# Mutations in a minibinder against a YopX domain protein

The starting design is a helical minibinder of 78 residues that the modelling cannot place reliably on its target, the YopX protein domain-containing protein of Schleiferilactobacillus harbinensis. All structures and binding effects here are computed estimates, still to be confirmed by experiment.

Target sequence: MRKIEFRGKDLDTGTSAKDSDWVYGLPRAVWDHGYEINGHQIDPSTLGQFTGLKDSKGAKIFEGDVIEFRMISYLDNVPRTGRVAIEWSNEDAGFVAGSYVLWKLIDQRGTVVIGNIYENMDLLEANHRME

Starting binder: SDDDEELEGLSPNELVEVLAKRVKAEVKGATTDEEKDEIVGKQAKKLVRQLKKLGLSWAEIRYFYTEFEEAVEELMAQ

The two are predicted to dock like this:
Amino acid sequence: MRKIEFRGKDLDTGTSAKDSDWVYGLPRAVWDHGYEINGHQIDPSTLGQFTGLKDSKGAKIFEGDVIEFRMISYLDNVPRTGRVAIEWSNEDAGFVAGSYVLWKLIDQRGTVVIGNIYENMDLLEANHRME
Amino acid sequence: SDDDEELEGLSPNELVEVLAKRVKAEVKGATTDEEKDEIVGKQAKKLVRQLKKLGLSWAEIRYFYTEFEEAVEELMAQ
């Protein structure tokens, strides 16, 4: 059975989701603020679930994380990396890594969490190429 | 969708064959390794989805994923 853990950005520890602290645990619905984790009111738009999988270095992979992995070279031997955000897919009934199978990326492509879409959205736009 | 209709009722071996042939067809339009890798990943994801629907265990899914990779490699070498 998969371990159940969530995270969310603590509304009281920053000026935005980017600079607020993460809190980890089980969410509890509250009347006037949406959700709390361990007594901390969180930004519900940042609520994310542990996927049940760890990256190649043993870090937990959460919904909203950005992972980096080695791409396969078909035409040349130039090293390249890919990056995707981890999302829930209703169609797959599970967490997905863009067009890739997540457990395969972890198993064979040196996959690591490098950030998340709340703190580091620019990682998906800027640094996916090597020349 | 048309993709989903073609995959209905296929055995694991038939799924491997059909999806590997889709990779071969789609990579003809790809100009970079990034595009090719994404195409392979896309069809592999569909394979895993269909094998889950058939009730296969993770060990069985890993087996047919390997068969898919081999079929893709063979077809792309033609």

Each mutant is compared with the parent, the best design up to that point.

## D37->H

Predicted binding is essentially unchanged by D37->H, in binder helix 3. H37 lies against target M71, Y74 and Y100 and hydrogen-bonds to the backbone of target I72. These contacts bring no overall gain, and the parent stays.

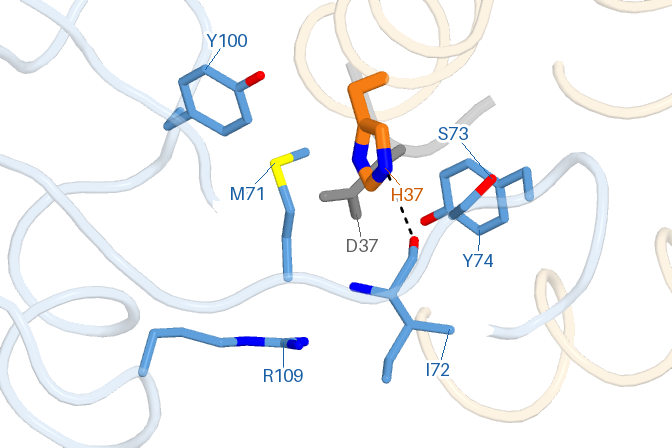
D37->H near target M71, I72, Y74 and Y100, with the old side chain gray, the new one orange and target residues blue. Only one of the repeated predictions is pictured each time, with dashes for its possible hydrogen bonds; only those that persist from model to model count as bonds in the text.

## D33->L

D33->L has a negative predicted effect and is dropped. It replaces a helix 3 carboxylate with a hydrophobic group, but neither design docks reliably, so contacts cannot explain the loss.

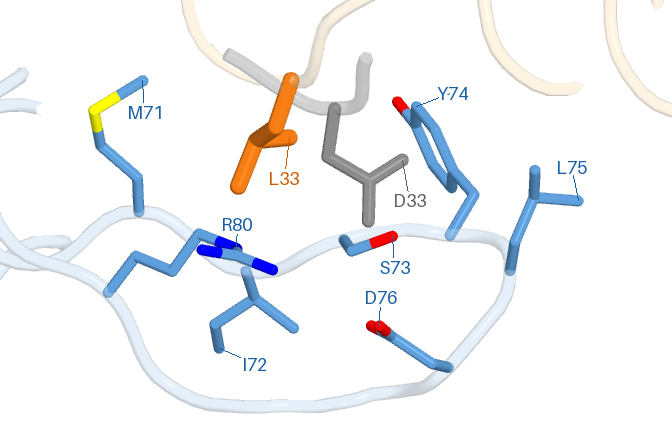
D33->L near target S73, Y74, L75 and R80.

## K36->L and Y65->Q

With K36->L in helix 3 and Y65->Q in helix 4, computed binding goes down. A charge and an aromatic ring disappear together, and the placement remains uncertain, so neither mutation can be singled out. Both are discarded.

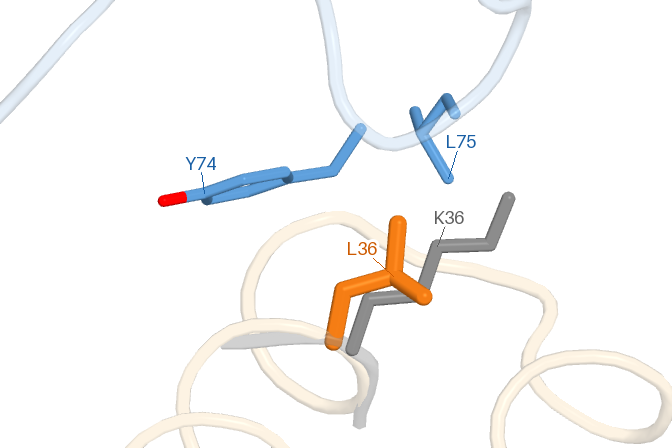
K36->L beside target Y74 and L75, with the old binder overlaid on the new pose.

## D37->K

The D37->K mutant is expected to be a weaker binder and is set aside. Reversing the charge may be less tolerable than introducing the mostly neutral histidine, though no dependable binding mode is available to check this.

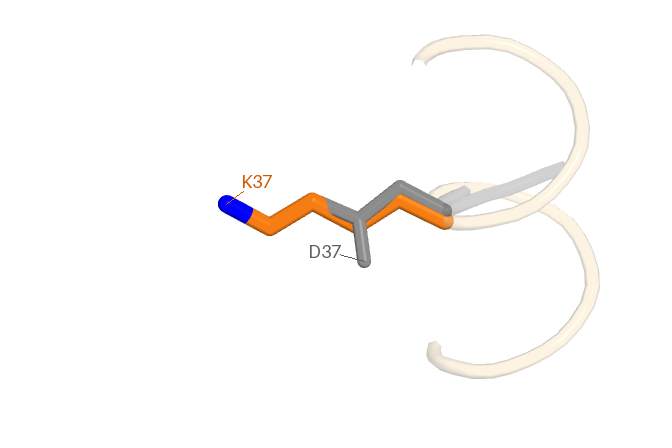
D37->K with the old binder overlaid on the new pose and no target residue near enough to show.

## K45->M

K45->M, in helix 3, leaves computed binding about level. The methionine rests on target V96, Y100 and V101, but this hydrophobic contact seems insufficient by itself, and the parent is retained.

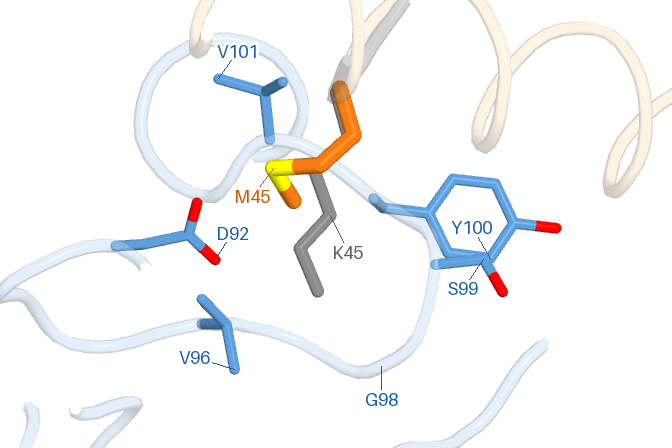
K45->M near target V96, Y100 and V101.

## D33->W

D33->W is computed to be unfavorable and is not kept. The binder still has no well-defined placement. As leucine also fares worse, this position may prefer a small polar side chain.

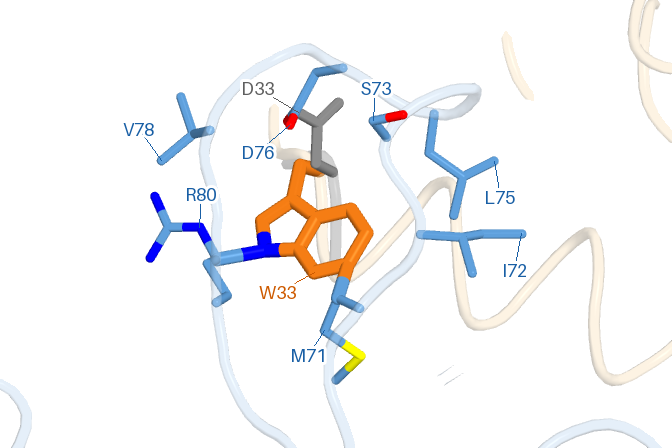
D33->W near target S73, L75, D76 and R80.

## K45->R

Predicted binding is much stronger with K45->R. Where the lysine design has no settled position, R45 forms a salt bridge with target D92, hydrogen-bonds to the G98 backbone and lies against V96, S99, Y100 and V101. Methionine offers similar packing and lysine the same charge, so the advantage probably comes from the broad guanidinium group, which can engage several partners at once. This mutant becomes the parent.

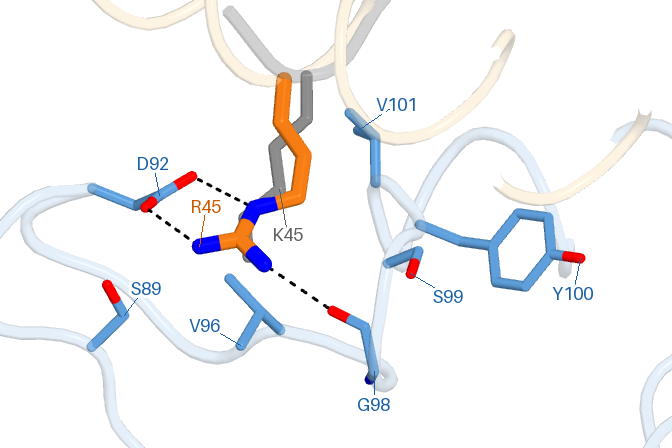
K45->R among target D92, V96, G98, S99, Y100 and V101.

## K36->I

The predicted effect of K36->I is positive. Both side chains contact target Y74 and L75, but isoleucine plausibly suits this hydrophobic loop patch better than a charged lysine. Nearby, binder D33 trades its hydrogen bond to the Y74 backbone for one to S73, and binder D37 gains a salt bridge with target R80. A close approach of like charges, binder D4 and target E91, also disappears. I36 is carried forward.

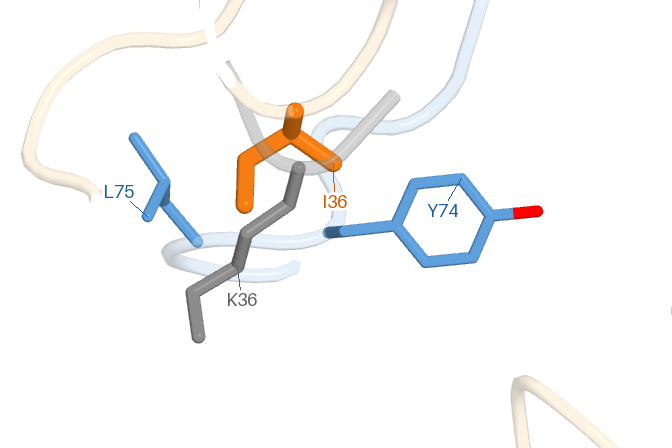
K36->I against target Y74 and L75.

## W58->L and R62->K

Together, W58->L and R62->K in helix 4 are computed to be favorable. L58 only grazes target W103, against which the tryptophan rests in the parent, while K62 preserves the arginine's contact with W103 and salt bridge to D107. The contacts do not explain the gain, and neither mutation can be credited alone. Both enter the parent.

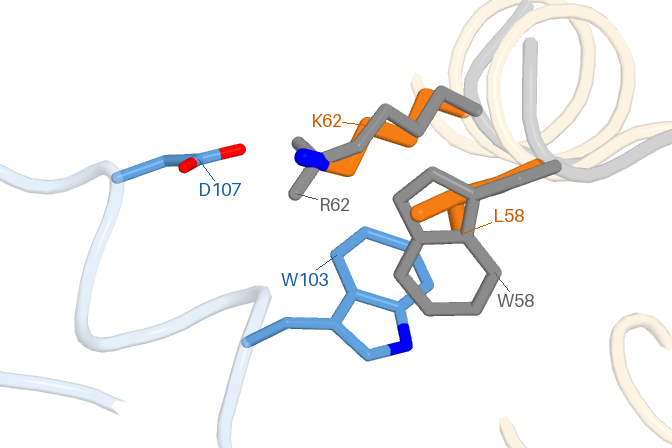
W58->L and R62->K near target W103 and D107.

## D33->S and T66->D

Computed binding falls sharply with D33->S and T66->D. S33 hydrogen-bonds to target S73 and R80 but cannot reproduce the aspartate's salt bridge to R80, and the bridge from binder D37 to R80 is lost too. In helix 4, D66 just reaches target K104, whereas the threonine has no steady partner. Lost charge pairing is a likely cause, although the two mutations are not separated. Neither is kept.

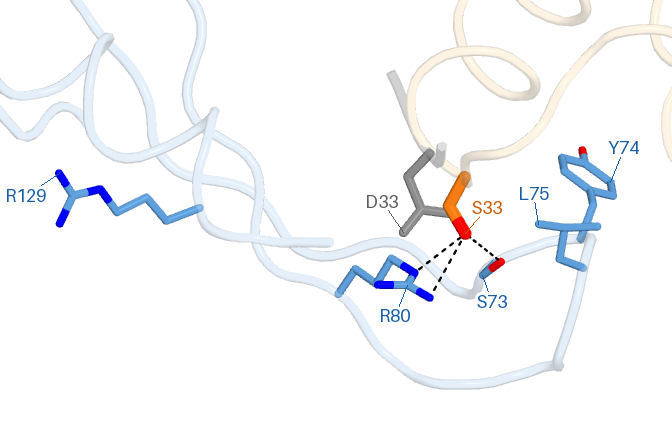
D33->S near target S73, Y74, L75 and R80.

## K21->R and D33->S

The mutant carrying K21->R and D33->S is expected to be a far weaker binder. Position 21, in helix 2, makes no lasting target contact with either side chain. S33 again keeps hydrogen bonds while both salt bridges to target R80 vanish. The repetition points to a need for negative charge at 33, though serine is never tested alone. The parent stands.

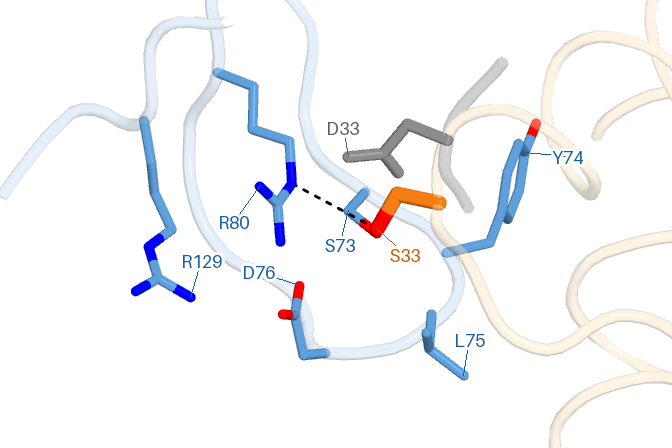
D33->S beside target S73, D76 and R80.

## E67->K and M76->I

E67->K and M76->I, both in helix 4, have little predicted effect. Position 67 stays clear of the target with either charge, and I76 takes over the methionine's contact with target Y74. Either hydrophobic side chain seems adequate there, and the parent is unchanged.

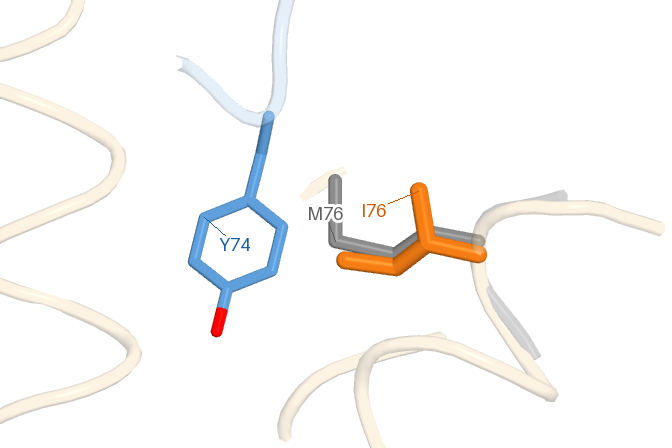
M76->I beside target Y74.

## E69->D

E69->D, in helix 4, is computed to be strongly unfavorable. The aspartate keeps the salt bridge with target K104 and adds a hydrogen bond to Q108. Elsewhere, however, binder V72 leaves target Y74, binder D37 loses its bridge to R80, and binder D33 shifts toward the backbone of Y74 and L75. Reaching K104 with a side chain one methylene shorter may pull the binder out of its preferred position. E69 is retained.

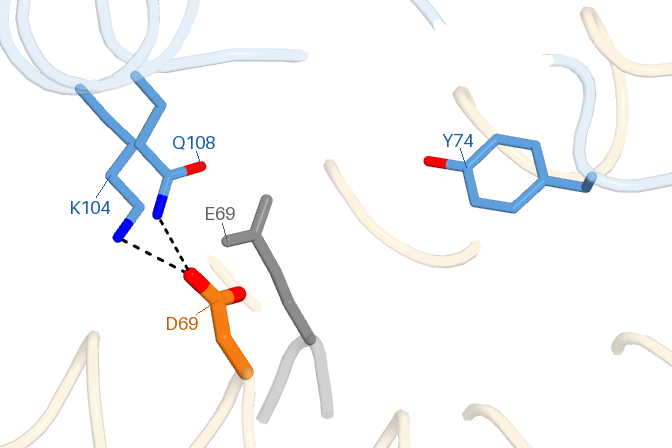
E69->D with target Y74, K104 and Q108.

## K42->R and E69->D

Predicted binding is much weaker when K42->R accompanies E69->D. Position 42, in helix 3, only brushes target S99 as either lysine or arginine. D69 still pairs with target K104, but binder V40 and V72 both lose Y74, and the D37 bridge to R80 breaks. E69->D alone could account for the drop, and the pair is discarded.

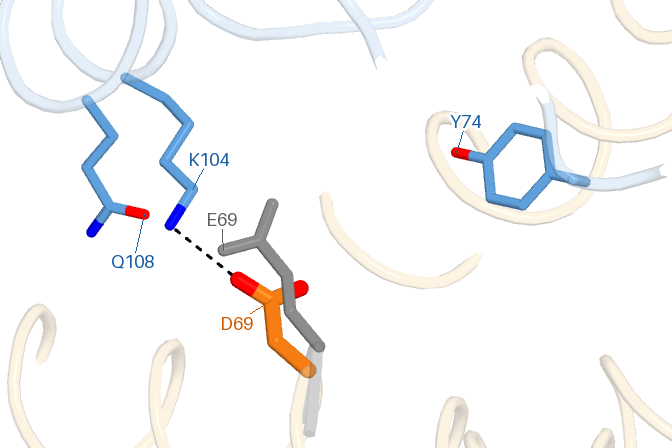
E69->D near target Y74, K104 and Q108.

## I36->V and R49->E

I36->V with R49->E has a large negative predicted effect. V36 still contacts target Y74 and L75. In helix 3, R49 forms salt bridges with target E91 and D92, whereas E49 holds no steady contact, and binder K52 loses its hydrogen bond to the D92 backbone. Repulsion from this acidic patch is the likelier cause, although the smaller valine may contribute. Both mutations are dropped.

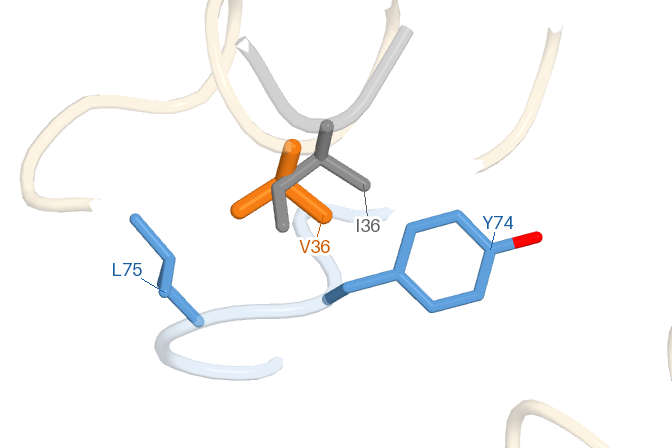
I36->V against target Y74 and L75.

## K62->R and E69->D

Computed binding goes down steeply with K62->R and E69->D. R62 matches the lysine's contacts with target W103 and D107, and D69 keeps its bridge to K104. As in the other D69 mutants, binder V72 leaves target Y74 and binder D33 moves toward the loop backbone. This suggests the shortened acid is again responsible, and it leaves the merits of lysine over arginine at 62 unresolved. The parent stays.

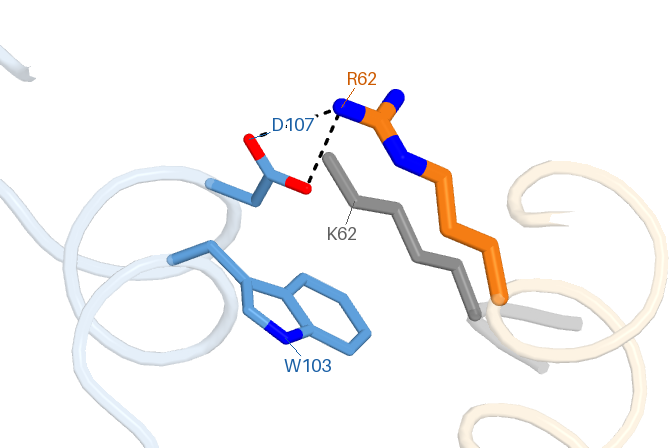
K62->R beside target W103 and D107.

## I61->V

I61->V is computed to be roughly neutral. This helix 4 isoleucine rests against target W103, which the shorter valine scarcely reaches. The contact seems to matter little, and I61 remains.

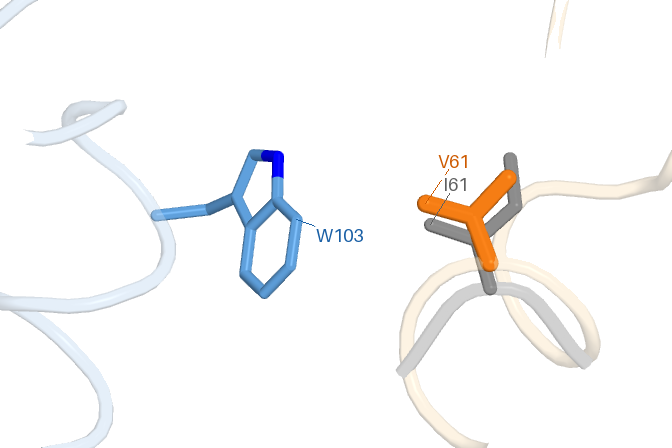
I61->V beside target W103.

## R45->M

R45->M makes predicted binding far weaker and is not adopted. The arginine's salt bridge to target D92 and contact with V96 give way to glancing contacts with D92 and S99. Binder K52 also loses the D92 backbone, and binder V72 loses Y74. Together with the earlier mutants at 45, this supports arginine as an anchor that neither methionine nor lysine replaces.

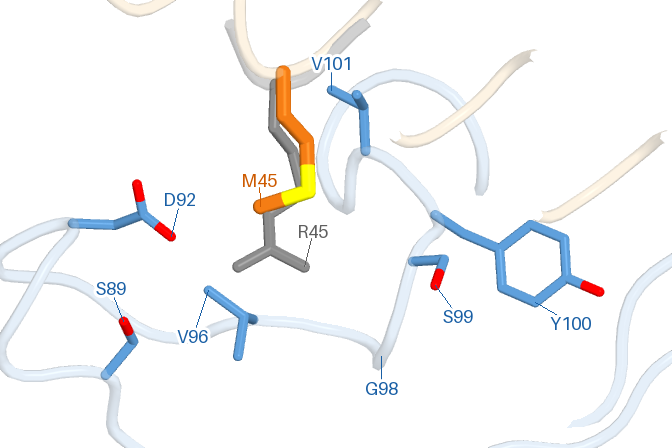
R45->M near target D92, V96 and S99.

## The best design

The best design carries K36->I, K45->R, W58->L and R62->K. It is expected to be a much stronger binder than the starting design, with a confidently modelled interface formed by helices 3 and 4.

Final binder: SDDDEELEGLSPNELVEVLAKRVKAEVKGATTDEEIDEIVGKQARKLVRQLKKLGLSLAEIKYFYTEFEEAVEELMAQ

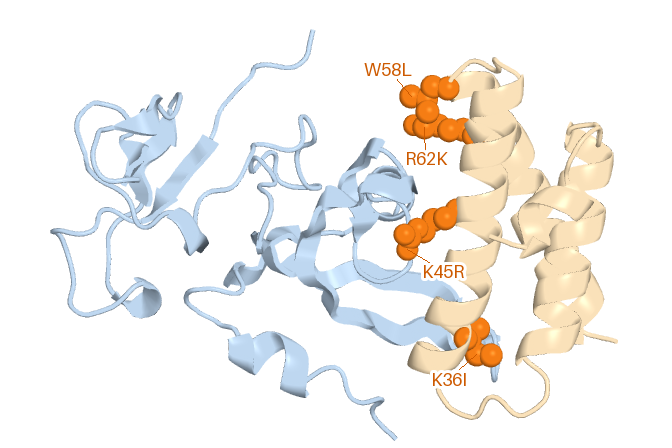
The final complex, with the target pale blue, the binder pale orange and the side chains that differ from the start as orange spheres.

## What the predictions favor

The predictions favor a binder that meets each charged patch of the target with an opposite charge of suitable reach. The clearest requirements are arginine at binder position 45, facing target D92 and V96, and glutamate at 69, facing K104. Mutants with paired changes also support R49 against target E91 and D92, and D33 against R80, where binder D37 adds a second acid.

Hydrophobic side chains suit the target's Y74 and L75 loop, with binder I36 improving on lysine and V40, V72 and M76 gathering around Y74. At the target's W103 helix, binder K62 pairs with D107 and Y65 lies against W103 and K104, while valine serves about as well as isoleucine at 61.

The changes to avoid are lysine or methionine at 45, aspartate at 69 and, less certainly, an acid at 49 or loss of the negative charge at 33 or 37. Keeping a salt bridge is not always enough, since a shorter side chain can preserve it while modelled contacts elsewhere are lost.